The binder covers a patch of bacterial methylated-DNA--[protein]-cysteine S-methyltransferase where a helical surface, rich in charged side chains, lies beside loops bearing several hydrophobic ones. The binder itself is a helical minibinder of 87 residues. Nothing here has been measured: the structures and all effects on binding are a model's predictions.

Target sequence: MDSNKPFNQQCYDLLRQIPKGKVVTYADIAHRLGGKAYQAVGNAMANNPDVIIVPCHRVVNSNGAIGKYALGTEKKITLLQEEGVELDTDKGKVLNLDKQRHTFL

Starting binder sequence: SLSRKQQQRVINLLFVKVVRLFQEARERGISIEEMLREPDARREVIRMAAPVSPSFIREEIAFFEREYPNIPLGRAYVATLRFLLSQ

The predicted pose of the binder on its target:
């Protein structure tokens, strides 16, 4: 982790580590960066300059809720399902979040 | 023919295919249009889109151009949809 980088770039570098079929939470990213900057992490996701290459669709809320996506929630749900993430599509939530959670190194 | 919900599900799966093609095109340094000239990619998107009506595809294009005009993945998706209408 290079703390001399801009905050958003640090977020995007972490996102690149998340493999297909896994998710992390906004809190996981904030914690890995040494803080509680949950709002700043959310802003970094909203300003993602390279959607899909930087996989912001793999970031969900701590309660498992899918949340928003640059190209719409339905597309996010479908993308996560096709990557192998188990979802409750009616409630828009990841099933068994801890089972499908990526741990940053 | 397919209901609107069924067509929406098919088009969402087509979107996922476009995501994979977009990623590959970016890695190879080529455009989505160049990617779609390759026989395997061309045949796959045509096959996947077959159950979706042209009018549904036009609605999806209009929606994406209105809502997401400046996202490169969104532009690649629209380009793929326009390619399909030309088939």

Each mutant makes one edit to the current lead, meaning the best design so far, and is compared with it. The starting design is the first lead.

How is predicted binding affected by V16K?

Result: Negatively, and by a lot, so the edit is dropped. Val16, on the binder's first helix, rests against the target's Thr78, Leu79 and Glu82. Lysine gains a salt bridge to Glu82 but loses Leu79, and the binder's Asn12, Leu13 and Phe22 also lose contacts. The new charge pair apparently cannot make up for the fit of a compact hydrophobic side chain.

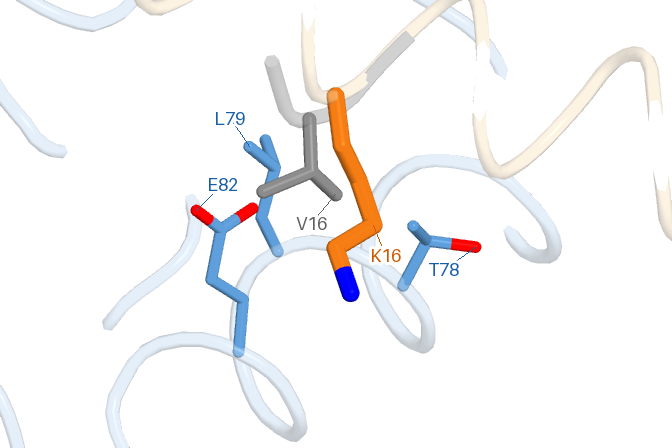
V16K, with the old side chain in gray, the new one in orange and the target's Thr78, Leu79 and Glu82 in blue. Each close-up shows one of several predicted models, with close polar atoms joined by dashes; the discussion ignores those that don't recur across predictions.

With Q8R, is the binder predicted to become less sticky toward the target?

Result: No, stickier, and this mutant becomes the current lead. Gln8, on the binder's first helix, only grazes the target's Glu74 and Lys75. Arginine lies against Glu74 and forms a salt bridge with it, which probably outweighs the cost of bringing a positive charge near Lys75.

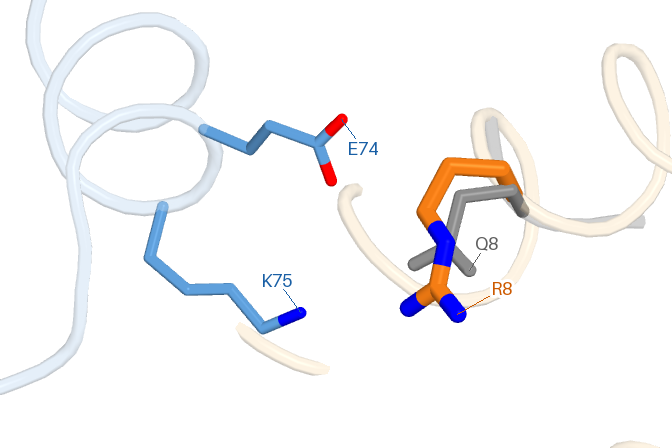
Q8R beside the target's Glu74 and Lys75.

Will the target be bound less tightly after Y77H, according to the model?

Result: No, about equally tightly, so the lead stands. Tyr77, on the binder's fifth helix, leans on the target's Lys75, which the smaller histidine scarcely reaches. That contact seems to contribute little.

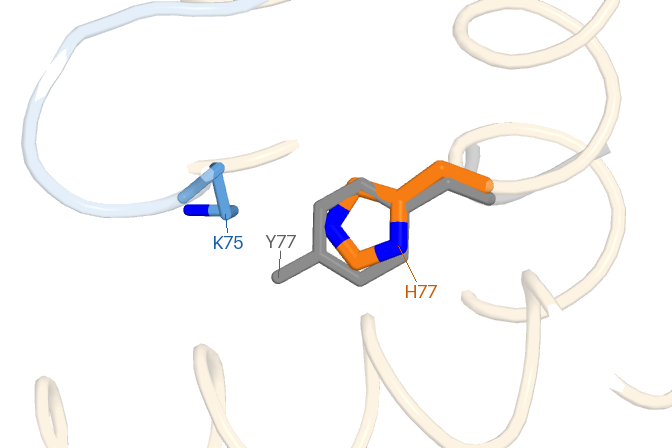
Y77H with the target's Lys75.

What does R26Y do to predicted binding?

Result: Very little, and it is not kept. Arg26, on the binder's first helix, forms a salt bridge with the target's Asp50. Tyrosine gives this up and settles against the target's Ile53, so hydrophobic contact may roughly compensate for the lost charge pair.

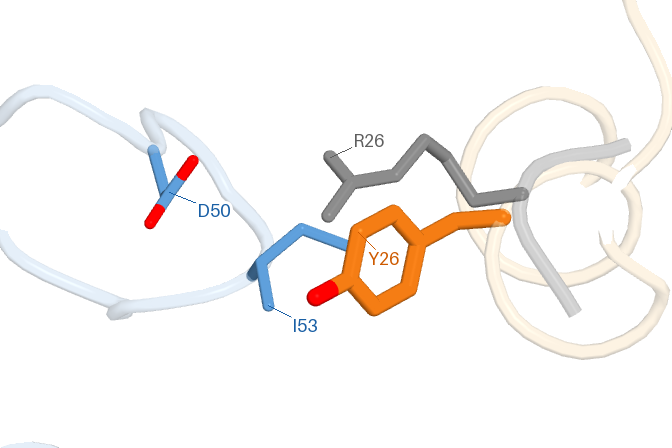
R26Y near the target's Asp50 and Ile53.

Is the F63E mutant expected to be less sticky toward the target?

Result: No, stickier, and F63E joins Q8R in the current lead. Neither phenylalanine nor glutamate at this site on the binder's fourth helix makes a lasting contact with the target, so the contacts do not explain the gain.

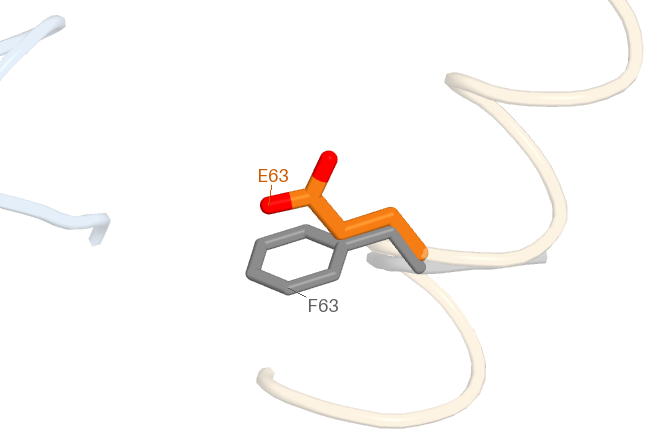
F63E, with no target residue near enough to be drawn.

Does the model have the target bound less tightly after L13S?

Result: Yes, less tightly, so leucine stays. Leu13, on the binder's first helix, lies against the target's Glu82, and the small, polar serine loses that contact. The binder's Arg20 now pairs with Glu82 but also approaches the target's positive Lys20. The loss suggests that packing matters even against a charged residue, whose side chain has a nonpolar stem.

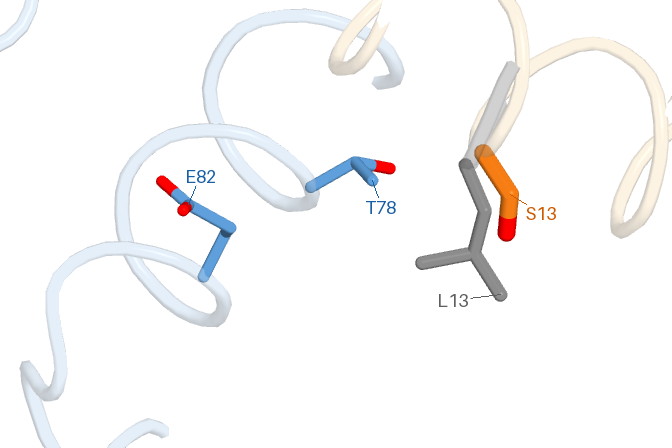
L13S alongside the target's Thr78 and Glu82.

How does modelled binding respond to E60D?

Result: Negatively, and the edit is set aside. Glu60, on the binder's fourth helix, forms a salt bridge with the target's Lys75. Aspartate keeps the bridge, so no lost contact accounts for the decline. Being one carbon shorter, it may reach the lysine with poorer geometry.

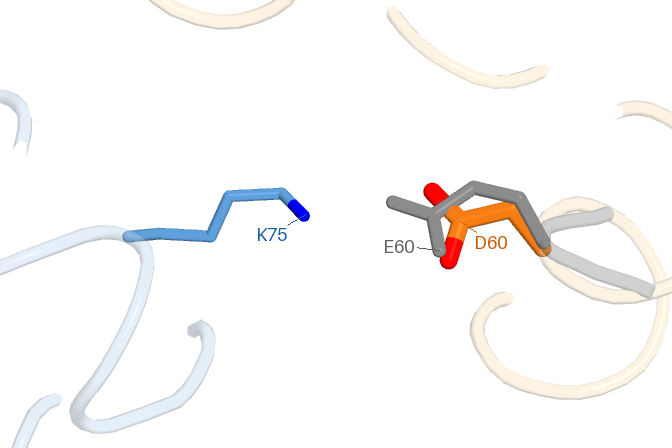
E60D and the target's Lys75.

Does Q23E make the binder less sticky in the prediction?

Result: No, about equally sticky, and the lead is unchanged. Gln23, on the binder's first helix, touches the target's Ile52, whereas glutamate forms a salt bridge with the target's Lys20 instead. Meanwhile the binder's Arg20 pairs with the target's Glu83 while nearing the like charge of Lys20, and the binder's Arg26 meets the target's Ile53. These gains and costs may cancel.

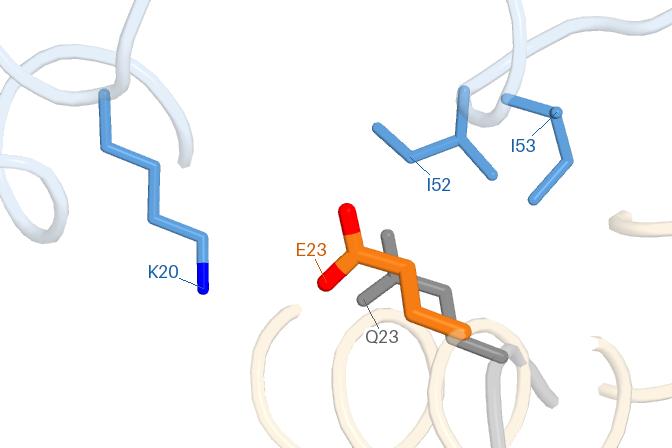
Q23E with the target's Lys20, Ile52 and Ile53.

Is the target predicted to be held less tightly after F15E?

Result: Yes, far less tightly, and the edit is discarded. Phe15, on the binder's first helix, nestles among the target's Leu71, Lys75 and Leu79. With glutamate the model finds no reliable arrangement of the complex, so its contacts cannot be described. Replacing an aromatic ring with a charge between two leucines is probably costly, even with a lysine nearby.

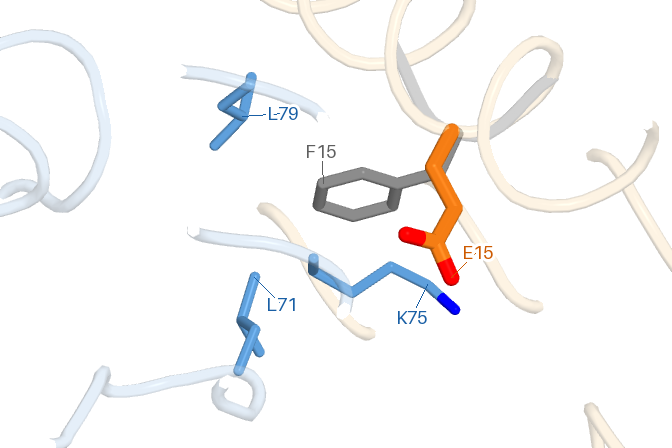
F15E laid onto the current lead's pose, with the target's Leu71, Lys75 and Leu79.

How is computed binding affected by N12D?

Result: Negatively, so asparagine stays. Asn12, on the binder's first helix, hydrogen-bonds to the target's Lys75 and touches its Thr78. Aspartate keeps Thr78 and makes a salt bridge with Lys75, but it also sits near the target's negative Glu74, against which the binder's Arg8 no longer packs. Repulsion and the disturbed neighbor plausibly cost more than the bridge provides.

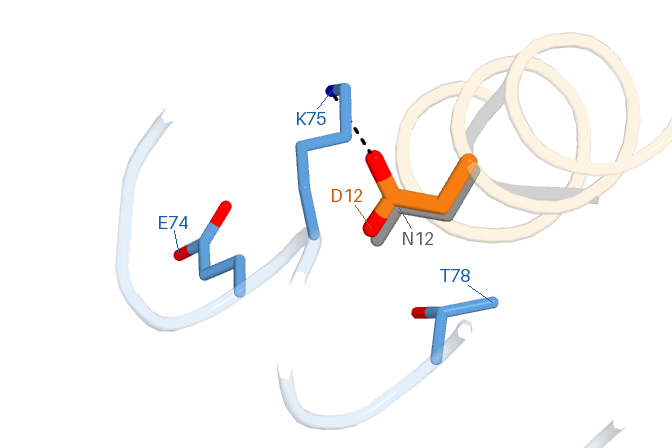
N12D among the target's Glu74, Lys75 and Thr78.

With F15R, does the modelled binder become less sticky?

Result: Yes, much less sticky, and the lead keeps Phe15. As with glutamate, replacing the ring that sits against the target's Leu71, Lys75 and Leu79 leaves no trustworthy bound structure. Since charges of both signs fare badly, the site likely needs hydrophobic bulk.

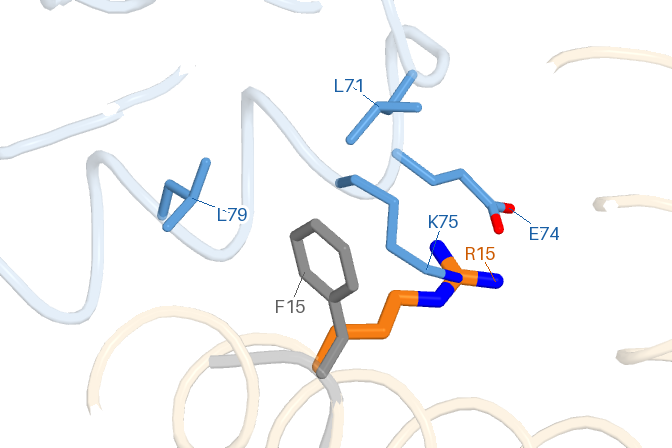
F15R superimposed on the current lead's pose, with the target's Leu71, Glu74, Lys75 and Leu79.

Will E60R loosen the predicted hold on the target?

Result: Yes, greatly, and it is not carried forward. The salt bridge from the binder's Glu60 to the target's Lys75 disappears, and arginine finds no stable partner. The binder's Ile71 also loses touch with the target's Val51. Together with E60D, this suggests that position 60 needs both a negative charge and enough reach.

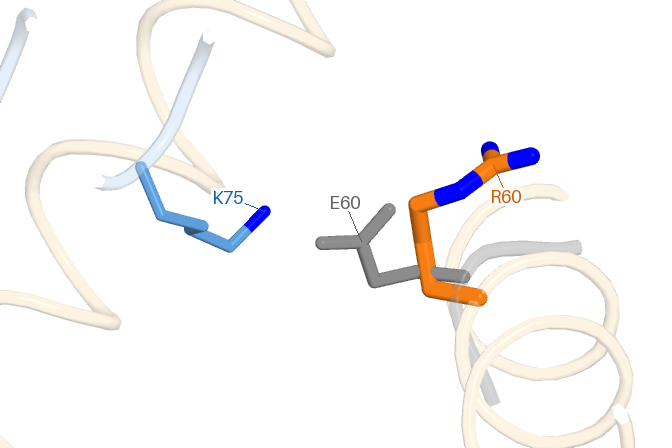
E60R shown with the target's Lys75.

What is the predicted effect of V19A on binding?

Result: Positive, and V19A joins Q8R and F63E in the current lead. Val19, on the binder's first helix, touches the target's Ile52 and Leu79, while alanine keeps only Ile52. Next door, the binder's Arg20 gains packing and a salt bridge with the target's Glu83, though it nears the target's Arg58. The smaller side chain may let the helix settle more favorably. The bridge alone is a doubtful explanation, since it also appears with Q23E, which brings no gain.

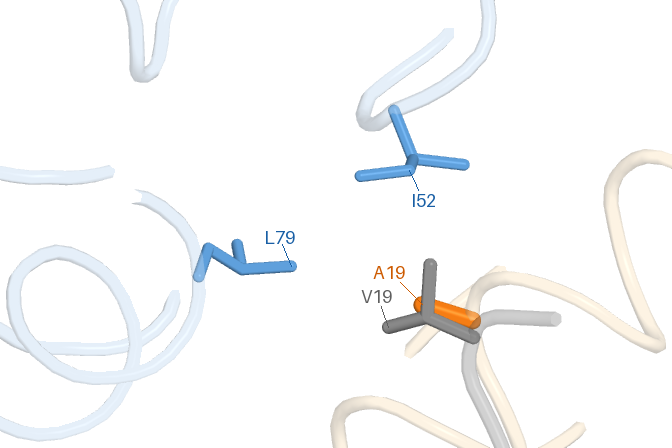
V19A beside the target's Ile52 and Leu79.

Is the binder expected to lose stickiness with V16M?

Result: Yes, a great deal, so valine stays. Methionine keeps valine's contacts with the target's Leu79 and Glu82 but loses Thr78, and the binder's Arg20 parts from the target's Glu83. Both lysine and methionine are long and flexible, so the short, branched shape of valine seems to matter beyond hydrophobicity alone.

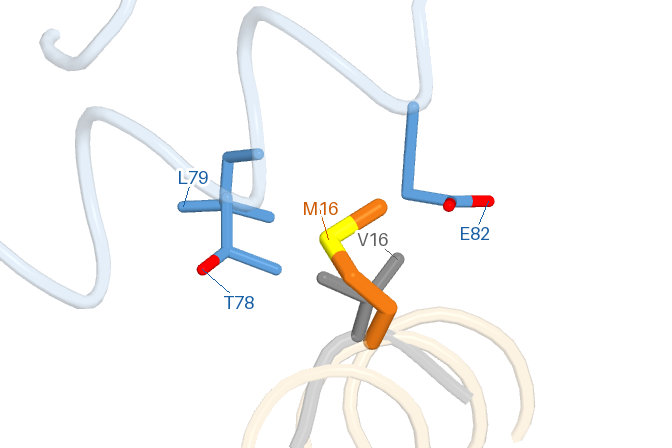
V16M with the target's Thr78, Leu79 and Glu82.

In the model, is the target bound less tightly after I71V?

Result: No, about as tightly, and the lead stands. Ile71, in a binder loop, contacts the target's Val51, Ala70 and Leu71. Valine, one carbon smaller, loses Ala70 but keeps the others, which appears to be enough.

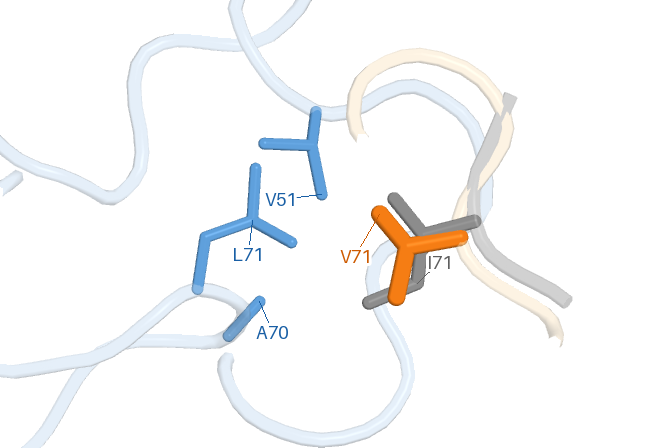
I71V near the target's Val51, Ala70 and Leu71.

How is predicted binding affected by Y68F?

Result: It isn't, really, and the edit is not adopted. In this binder loop, either ring rests on the target's Ala70 and Leu71, suggesting that the tyrosine hydroxyl is dispensable. A new salt bridge between the binder's Arg9 and the target's Glu82 brings no evident benefit.

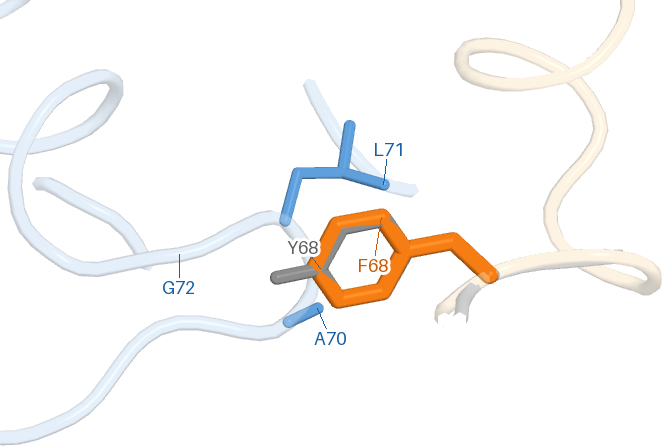
Y68F alongside the target's Ala70, Leu71 and Gly72.

With L73I, is the binder computed to be less sticky?

Result: No, about equally sticky, so the lead keeps leucine. Leu73, on the binder's fifth helix, touches the target's Ile52 and Leu71. Isoleucine keeps Ile52 and exchanges Leu71 for the target's Val51, seemingly an even trade of hydrophobic contacts.

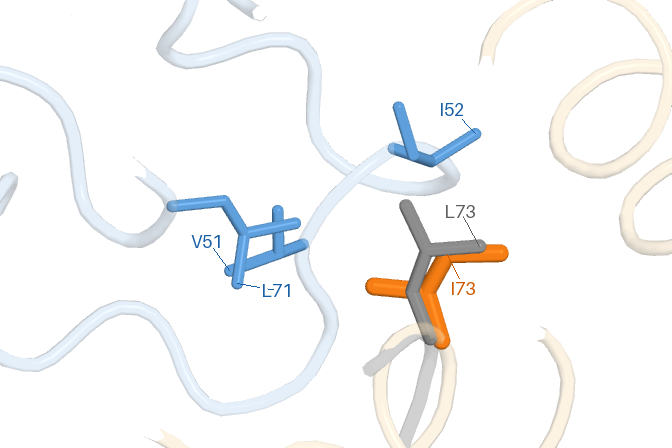
L73I with the target's Val51, Ile52 and Leu71.

The best design overall carries Q8R, V19A and F63E. It is predicted to bind far better than the starting design, and its interface is modelled with confidence.

Final binder sequence: SLSRKQQRRVINLLFVKVARLFQEARERGISIEEMLREPDARREVIRMAAPVSPSFIREEIAEFEREYPNIPLGRAYVATLRFLLSQ

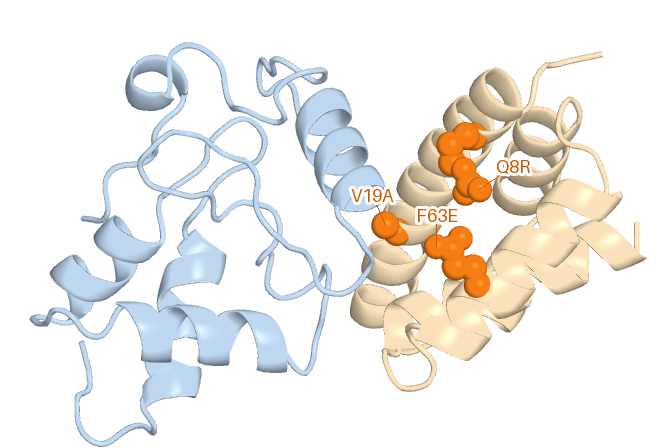
The whole final complex, with the target in pale blue, the binder in pale orange and the side chains changed by Q8R, V19A and F63E as orange spheres.

Against this target, the predictions favor a closely fitted hydrophobic face on the binder's first helix. That means an aromatic ring at position 15 against the target's Leu71, Lys75 and Leu79, a compact valine at 16 against its Thr78, Leu79 and Glu82, leucine at 13, and a small alanine at 19. Around this face they favor arginine at 8 beside the target's Glu74, with neutral asparagine at 12 and glutamate at 60 both engaging the target's Lys75. Glutamate at binder position 63 is also favored, for reasons the contacts do not reveal.

Binder positions 68, 71 and 73 cover the target's hydrophobic loops and accept the similar side chains tried, while 23, 26 and 77 each tolerate the one replacement tested. The changes to avoid, by these predictions, are a charge at 15, a long side chain at 16, a small polar one at 13, a negative charge at 12, and a shorter or positive side chain at 60.